# Nanobody swaps against a Reyranella winged helix-turn-helix regulator

The target was a winged helix-turn-helix transcriptional regulator from Reyranella sp.

Target sequence: MKETKMALELNDDDKVSLDGLIRTVMTVRETDPEMPAQTLYALLEIVKNPGITMIELQNKLNMSSAGTSRVVSRLSQIEKPNVPGLDFVLRSENLMDRRNKIVQPTPKGLAFVRKLLRKL

Starting nanobody, numbered sequentially: QVQLQESGGGLEQPGGSLRLSCATSGVSFSIHYIGWYRQAPGKQRELVATFNGDSIKLYADFVEGRFTISRDNAKNTVYLQMNGLRPEDTAVYYCHATIRKPGSNEGPNYWGQGTQVTVSS

Folding the sequences together gives this model.
């Protein structure tokens, strides 16, 4: 009976580590209370790999091109007509493949991810 | 009418140094990105270092602390100090700028004509 109860409980070190994840999630929610997980994941990949192509990002997200474009738009200056985005990224032309745009973090986006890292 | 002109490329020995310069005109240093890309034969053009806004500097992982981006706003010039040069740094180096356009999710890119850096093997 004791072993079953102990097997279902996180240890104290895990609880401390979990506090870091909770603080990180709370910080995301302060910025966008309804941010989809795929939107946060995309931001983290873009900050880790500045100049990632839309195709590379699509593959990492395992999403359609249309879905990836919507995620990037939410992270950009304008999510959709008359709806501002987070302004964490900017798209620009990729000279090696002029049809495949690259994505770069803004200073605001980089600062936000650095803030998340400090909460861990 | 944005114009970018690179200079300072050349031939170096491994472990040597070069300083690249990019003279700019028609560009405000409050733009989104201004910095350096490179392209080796048969490879894709890749980011080396850039300013992100006024003071944030971004470096590719392969730089490994060997290169330093800087700028002199009075001279409208962006620099890349390249130390510890290696044969794999051999490439054409391009000055690059991205302008942030209000009301748009896309920023136009501008490129210089490139300057060759060659590090002998």

All structures and binding outcomes here were computed rather than measured.

## T98->V

Swapping T98->V in CDR3 left predicted binding about where it was. Threonine had grazed target L90, S92 and Q104, whereas the similarly sized valine settled against S92. The starting design remained the parent.

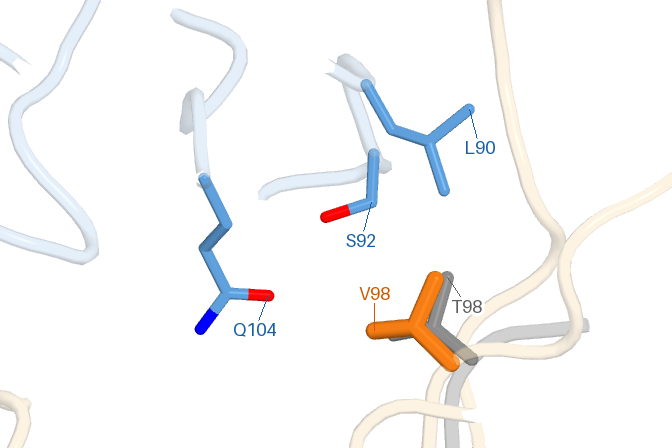
T98->V, with the old side chain gray, the new one orange, and target L90, S92 and Q104 blue. Each close-up shows one of several predicted models, with close polar atoms joined by dashes; only those that persist from model to model count as bonds in the text.

## K101->D and P102->Y

The binder with K101->D and P102->Y was predicted to underperform the parent. Both original CDR3 residues had only brushed target Q77. The variant could not be placed reliably, so contacts offered no explanation, and it was dropped.

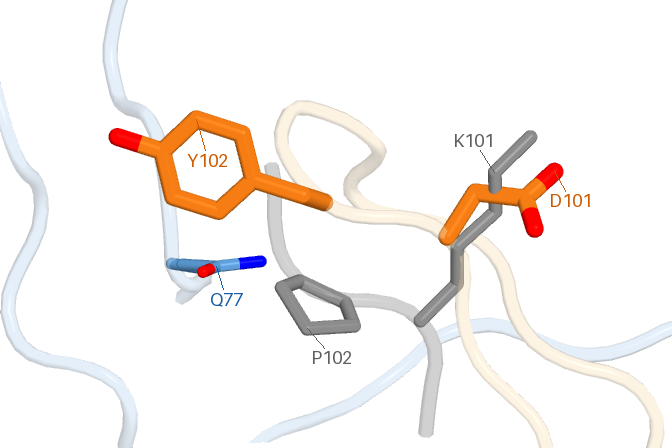
K101->D and P102->Y beside target Q77.

## N52->G

N52->G in CDR2 gave roughly the parent's predicted affinity and was not kept. Asparagine had hydrogen-bonded to the target's P105 backbone and rested against T106 and P107. Glycine only skimmed P107, and binder Y33 lost its contacts with target Q104 and P105, suggesting that this arrangement had contributed little.

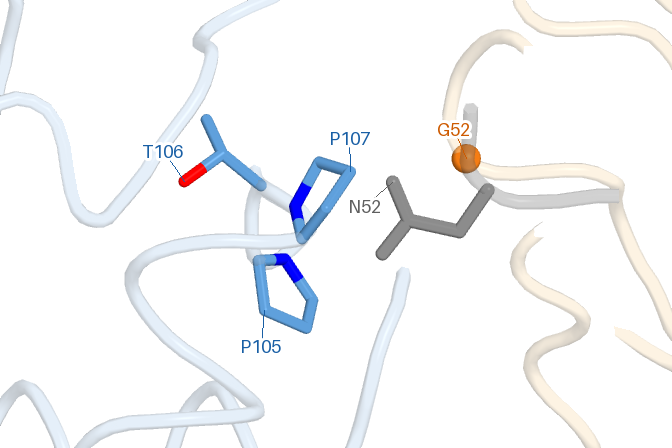
N52->G beside target P105, T106 and P107.

## K101->N and E106->W

The binder bearing K101->N and E106->W stuck less well than the parent in the prediction. In CDR3, K101 had grazed target Q77, while E106 had formed a salt bridge with the target's own K101. Tryptophan could not supply that charge, but without a dependable pose the cause stayed uncertain.

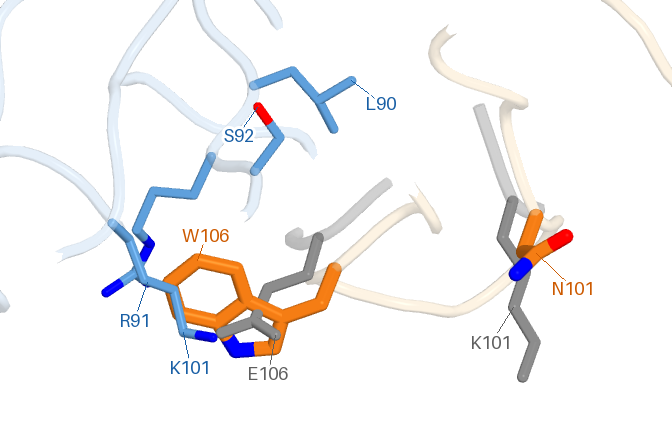
K101->N and E106->W overlaid on the parent's pose, with target L90, R91, S92 and K101.

## Y33->T and N52->I

By the model's reckoning, Y33->T with N52->I made a stronger binder, which became the parent. In CDR1, T33 hydrogen-bonded to target Q104, and binder H32 took over tyrosine's bond to the target's P105 backbone. Binder I52 lay against target P105, T106, P107 and L110, a largely nonpolar patch that plausibly suited isoleucine better than asparagine. Neither swap was tested alone.

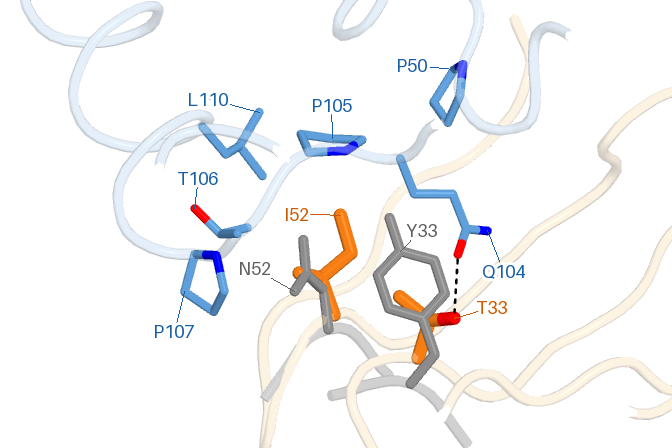
Y33->T and N52->I with target P50, Q104, P105, T106, P107 and L110.

## T98->V alongside T33 and I52

On this parent, T98->V strengthened predicted binding and was kept. Valine preserved the packing against target S92, although hydrogen bonds from binder T98 and Y37 to target Q104 disappeared, as did binder E106's salt bridge to target R91. Those losses did not explain the gain. Perhaps T33's bond to target Q104 had made a nonpolar neighbour more useful than before.

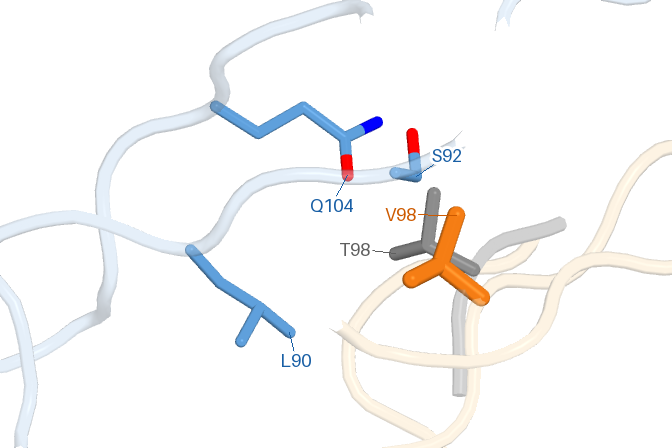
T98->V among target L90, S92 and Q104.

## G107->D

The binder with G107->D fell far below the parent in predicted affinity. This CDR3 glycine had paired backbone to backbone with R91 on a target strand. Aspartate made only glancing contacts, and binder N105 also lost its backbone bond to R91. Such close pairing probably left little room for a side chain.

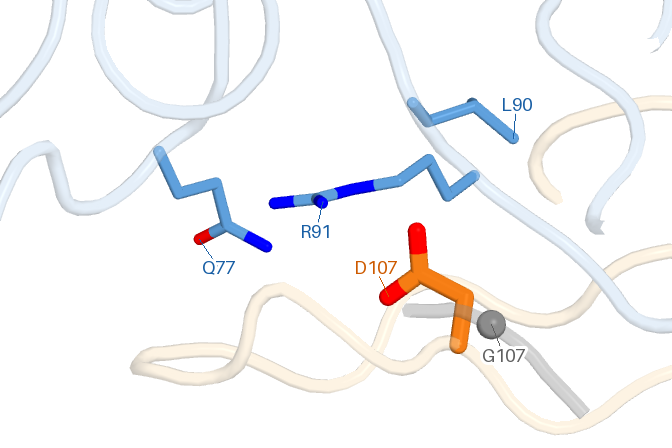
G107->D near target Q77, L90 and R91.

## L58->F and P108->F

L58->F with P108->F brought a predicted affinity gain, and both were carried forward. In CDR2, F58 rested on target P50, which leucine had only grazed. In CDR3, F108 reached target E93 and L95, where proline had made no lasting contact. Aromatic rings commonly sit well against proline and leucine, so either could have helped. Binder E106 also regained its bridge to target R91, while binder K101, G103 and S104 gave up backbone bonds to target Q77.

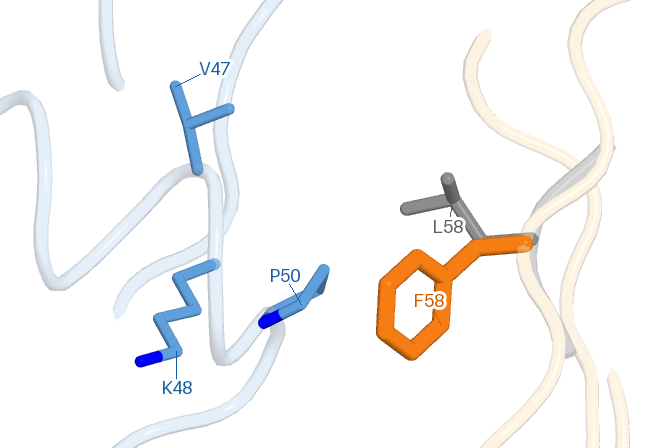
L58->F beside target V47, K48 and P50.

## I56->A and V98->I

The binder bearing I56->A and V98->I was predicted to hold the target less well than the parent. Alanine surrendered most of CDR2 residue I56's contact with target P107 and L110, while binder I98 added target Q104 to its S92 contact. Lost nonpolar coverage was a plausible cause, though the extra bulk of I98 could also have mattered.

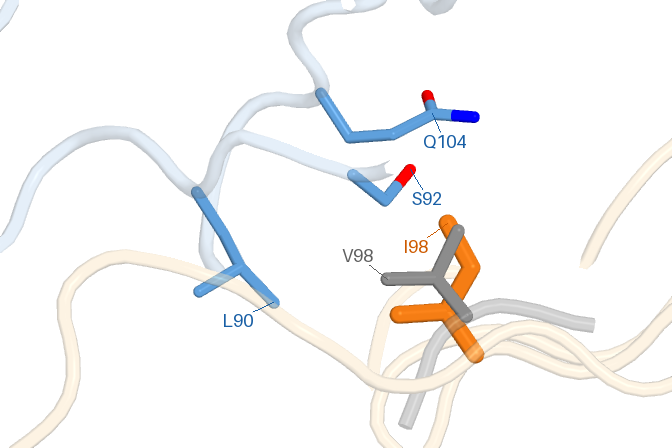
V98->I among target L90, S92 and Q104.

## T33->E and V98->L

The variant with T33->E and V98->L was predicted to lose a great deal of affinity. E33 hydrogen-bonded to target Q104 in place of threonine's packing, and L98 contacted target L90 instead of S92. Binder H32 and I52 both lost their hold on target P105. The longer side chains may have displaced their neighbours, but their effects could not be separated.

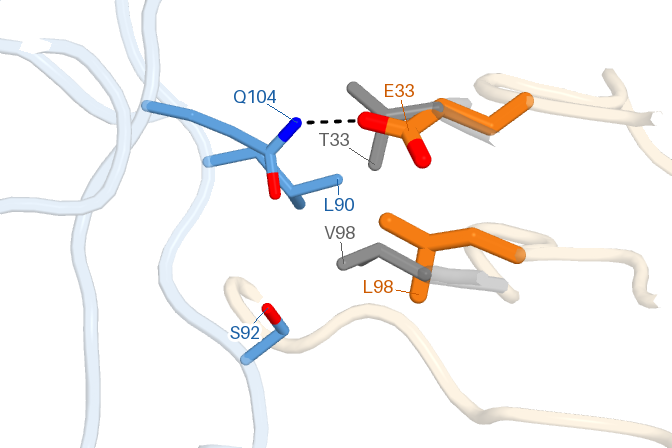
T33->E and V98->L with target L90, S92 and Q104.

## F58->G

By the model's reckoning, F58->G made a much weaker binder than the parent. Glycine offered nothing to replace the ring on target P50, and binder F108 and N109 also lost contacts with target E93. This lone swap suggested that F58 helped seat the wider interface.

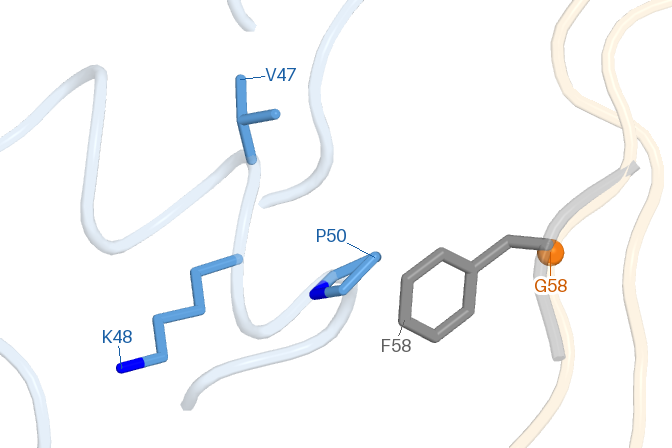
F58->G beside target V47, K48 and P50.

## F108->M

F108->M sharply weakened predicted binding. Methionine still touched target L95 but no longer lay against E93, and binder W111 lost a hydrogen bond to target N94. Nonpolar character alone seemed insufficient, perhaps because a flexible chain could not reproduce the ring's broad, rigid face.

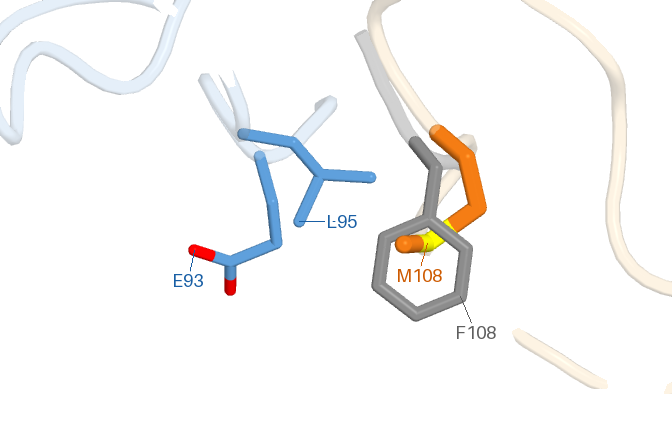
F108->M beside target E93 and L95.

## E106->K

The binder with E106->K roughly matched the parent in predicted affinity and was not adopted. Glutamate had bridged to target R91 and K101 while sitting near the like charge of E93. Lysine bridged to target E93 but approached target R98. This mixed surface apparently offered either charge both attraction and repulsion.

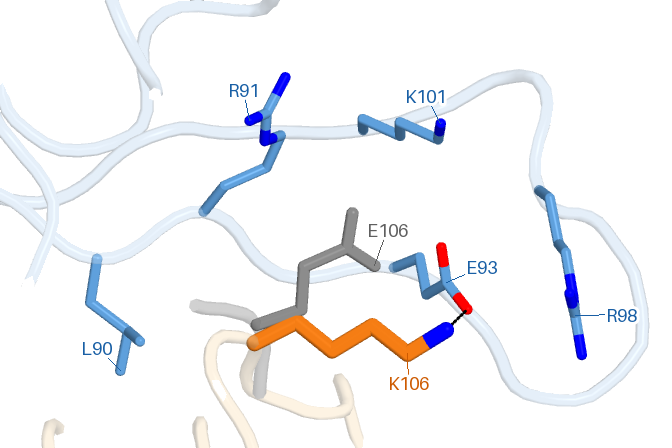
E106->K among target L90, R91, E93, R98 and K101.

## N109->D

N109->D in CDR3 came out about level in predicted affinity, leaving the parent unchanged. Aspartate lost asparagine's contacts with target S92 but kept the backbone pairing with target E93 and the packing against N94 and I102. That backbone bond may have mattered more than the side-chain amide.

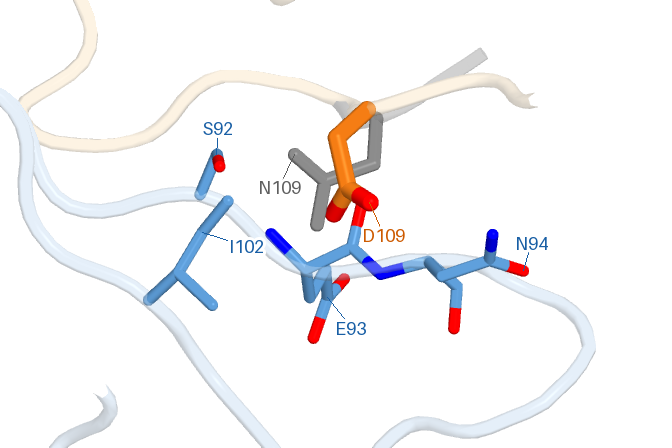
N109->D with target S92, E93, N94 and I102.

## F29->G and S104->Y

The binder bearing F29->G and S104->Y was predicted to stick better and became the parent. CDR1 position 29 made no persistent target contact before or after. In CDR3, serine had brushed target Q77, and tyrosine found no stable partner. Binder H32, T33 and V98 all gained interactions with target Q104, so the benefit may have been indirect, but the swapped residues' own contacts did not explain it.

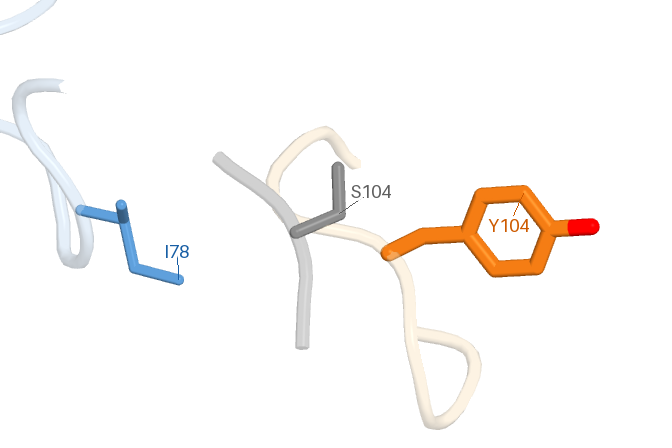
S104->Y with target I78.

## F58->L and F108->A

The variant with F58->L and F108->A was expected to bind far more weakly than the parent. L58 still lay against target P50, but A108 lost target L95 and merely grazed S92. That fitted the earlier sensitivity of binder position 108, although losing the F58 ring could have contributed.

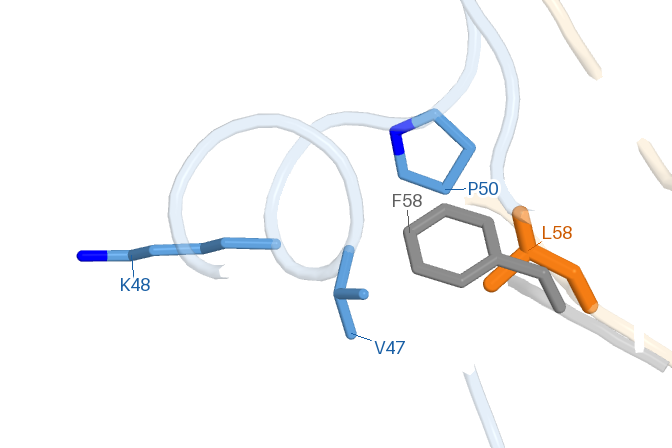
F58->L beside target V47, K48 and P50.

## F58->A and H96->Y

The model judged F58->A with H96->Y a much weaker binder than the parent. A58 fell out of contact with target P50. At the base of CDR3, Y96 lost histidine's faint contacts with target I102 and Q104. New hydrogen bonds from CDR3 to target Q77 did not compensate. Given F58->G, the missing ring was a likely cause, though H96->Y was never isolated.

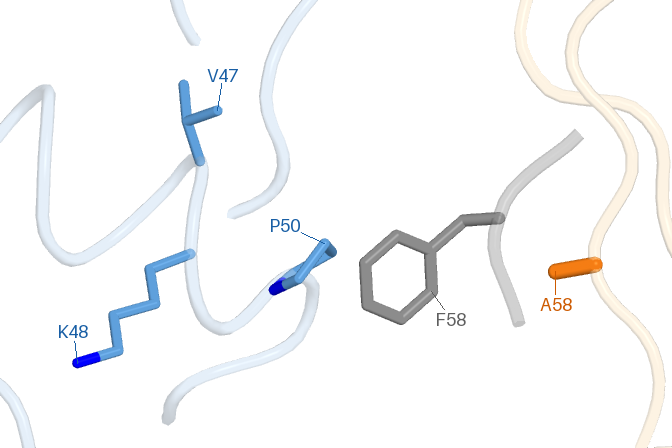
F58->A beside target V47, K48 and P50.

## I52->F and F108->E

Together, I52->F and F108->E greatly weakened predicted binding. F52 retained target P105 and L110 and added P50, whereas E108 left target L95 and hovered by S92 and E93. Replacing a ring with a carboxylate near acidic E93 probably hurt, though crowding by F52 could not be excluded.

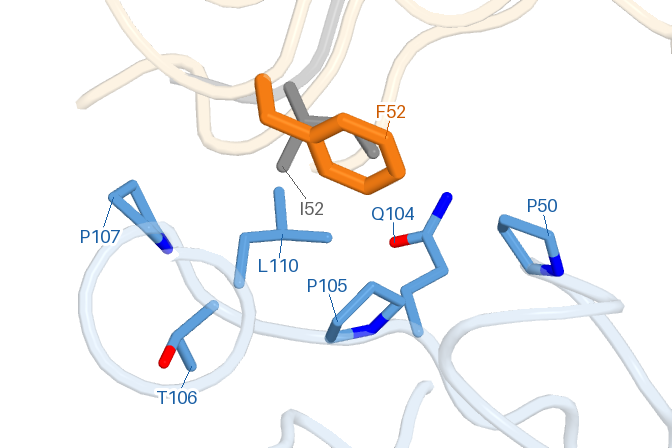
I52->F with target P50, Q104, P105, T106, P107 and L110.

## The resulting design

The best design combined F29->G, Y33->T, N52->I, L58->F, T98->V, S104->Y and P108->F. It was predicted to bind far better than the starting nanobody, with a confidently modelled interface.

Final sequence: QVQLQESGGGLEQPGGSLRLSCATSGVSGSIHTIGWYRQAPGKQRELVATFIGDSIKFYADFVEGRFTISRDNAKNTVYLQMNGLRPEDTAVYYCHAVIRKPGYNEGFNYWGQGTQVTVSS

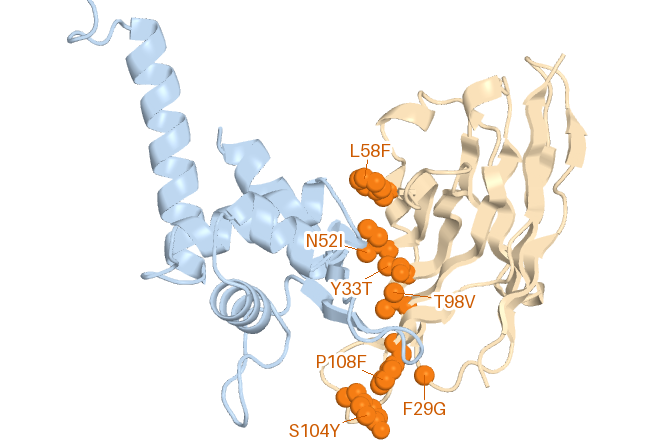
The final complex, with the target pale blue, the binder pale orange and side chains that differ from the start as orange spheres.

## What this target wanted from a binder

The predictions favored phenylalanine at binder position 58, over target P50, and at binder position 108, against target L95. Every variant that removed either ring fared far worse. They also favored glycine at binder position 107, which together with N109 paired the CDR3 backbone with the target strand at R91 and E93.

In CDR2, the preferred design used isoleucines at 52 and 56 to cover target P105, P107 and L110. Compact T33 and V98 on the binder met target Q104, and variants that enlarged them lost predicted affinity, always as part of paired swaps. Binder H32's bond to the target's P105 backbone and binder R100's bridge to target D87 were present in the final model but never tested directly.

The predictions tolerated either charge at binder position 106 and aspartate at 109, and hydrogen bonds to target Q77 appeared dispensable. They argued most clearly against giving up the binder's rings at 58 and 108 or putting aspartate in place of its G107.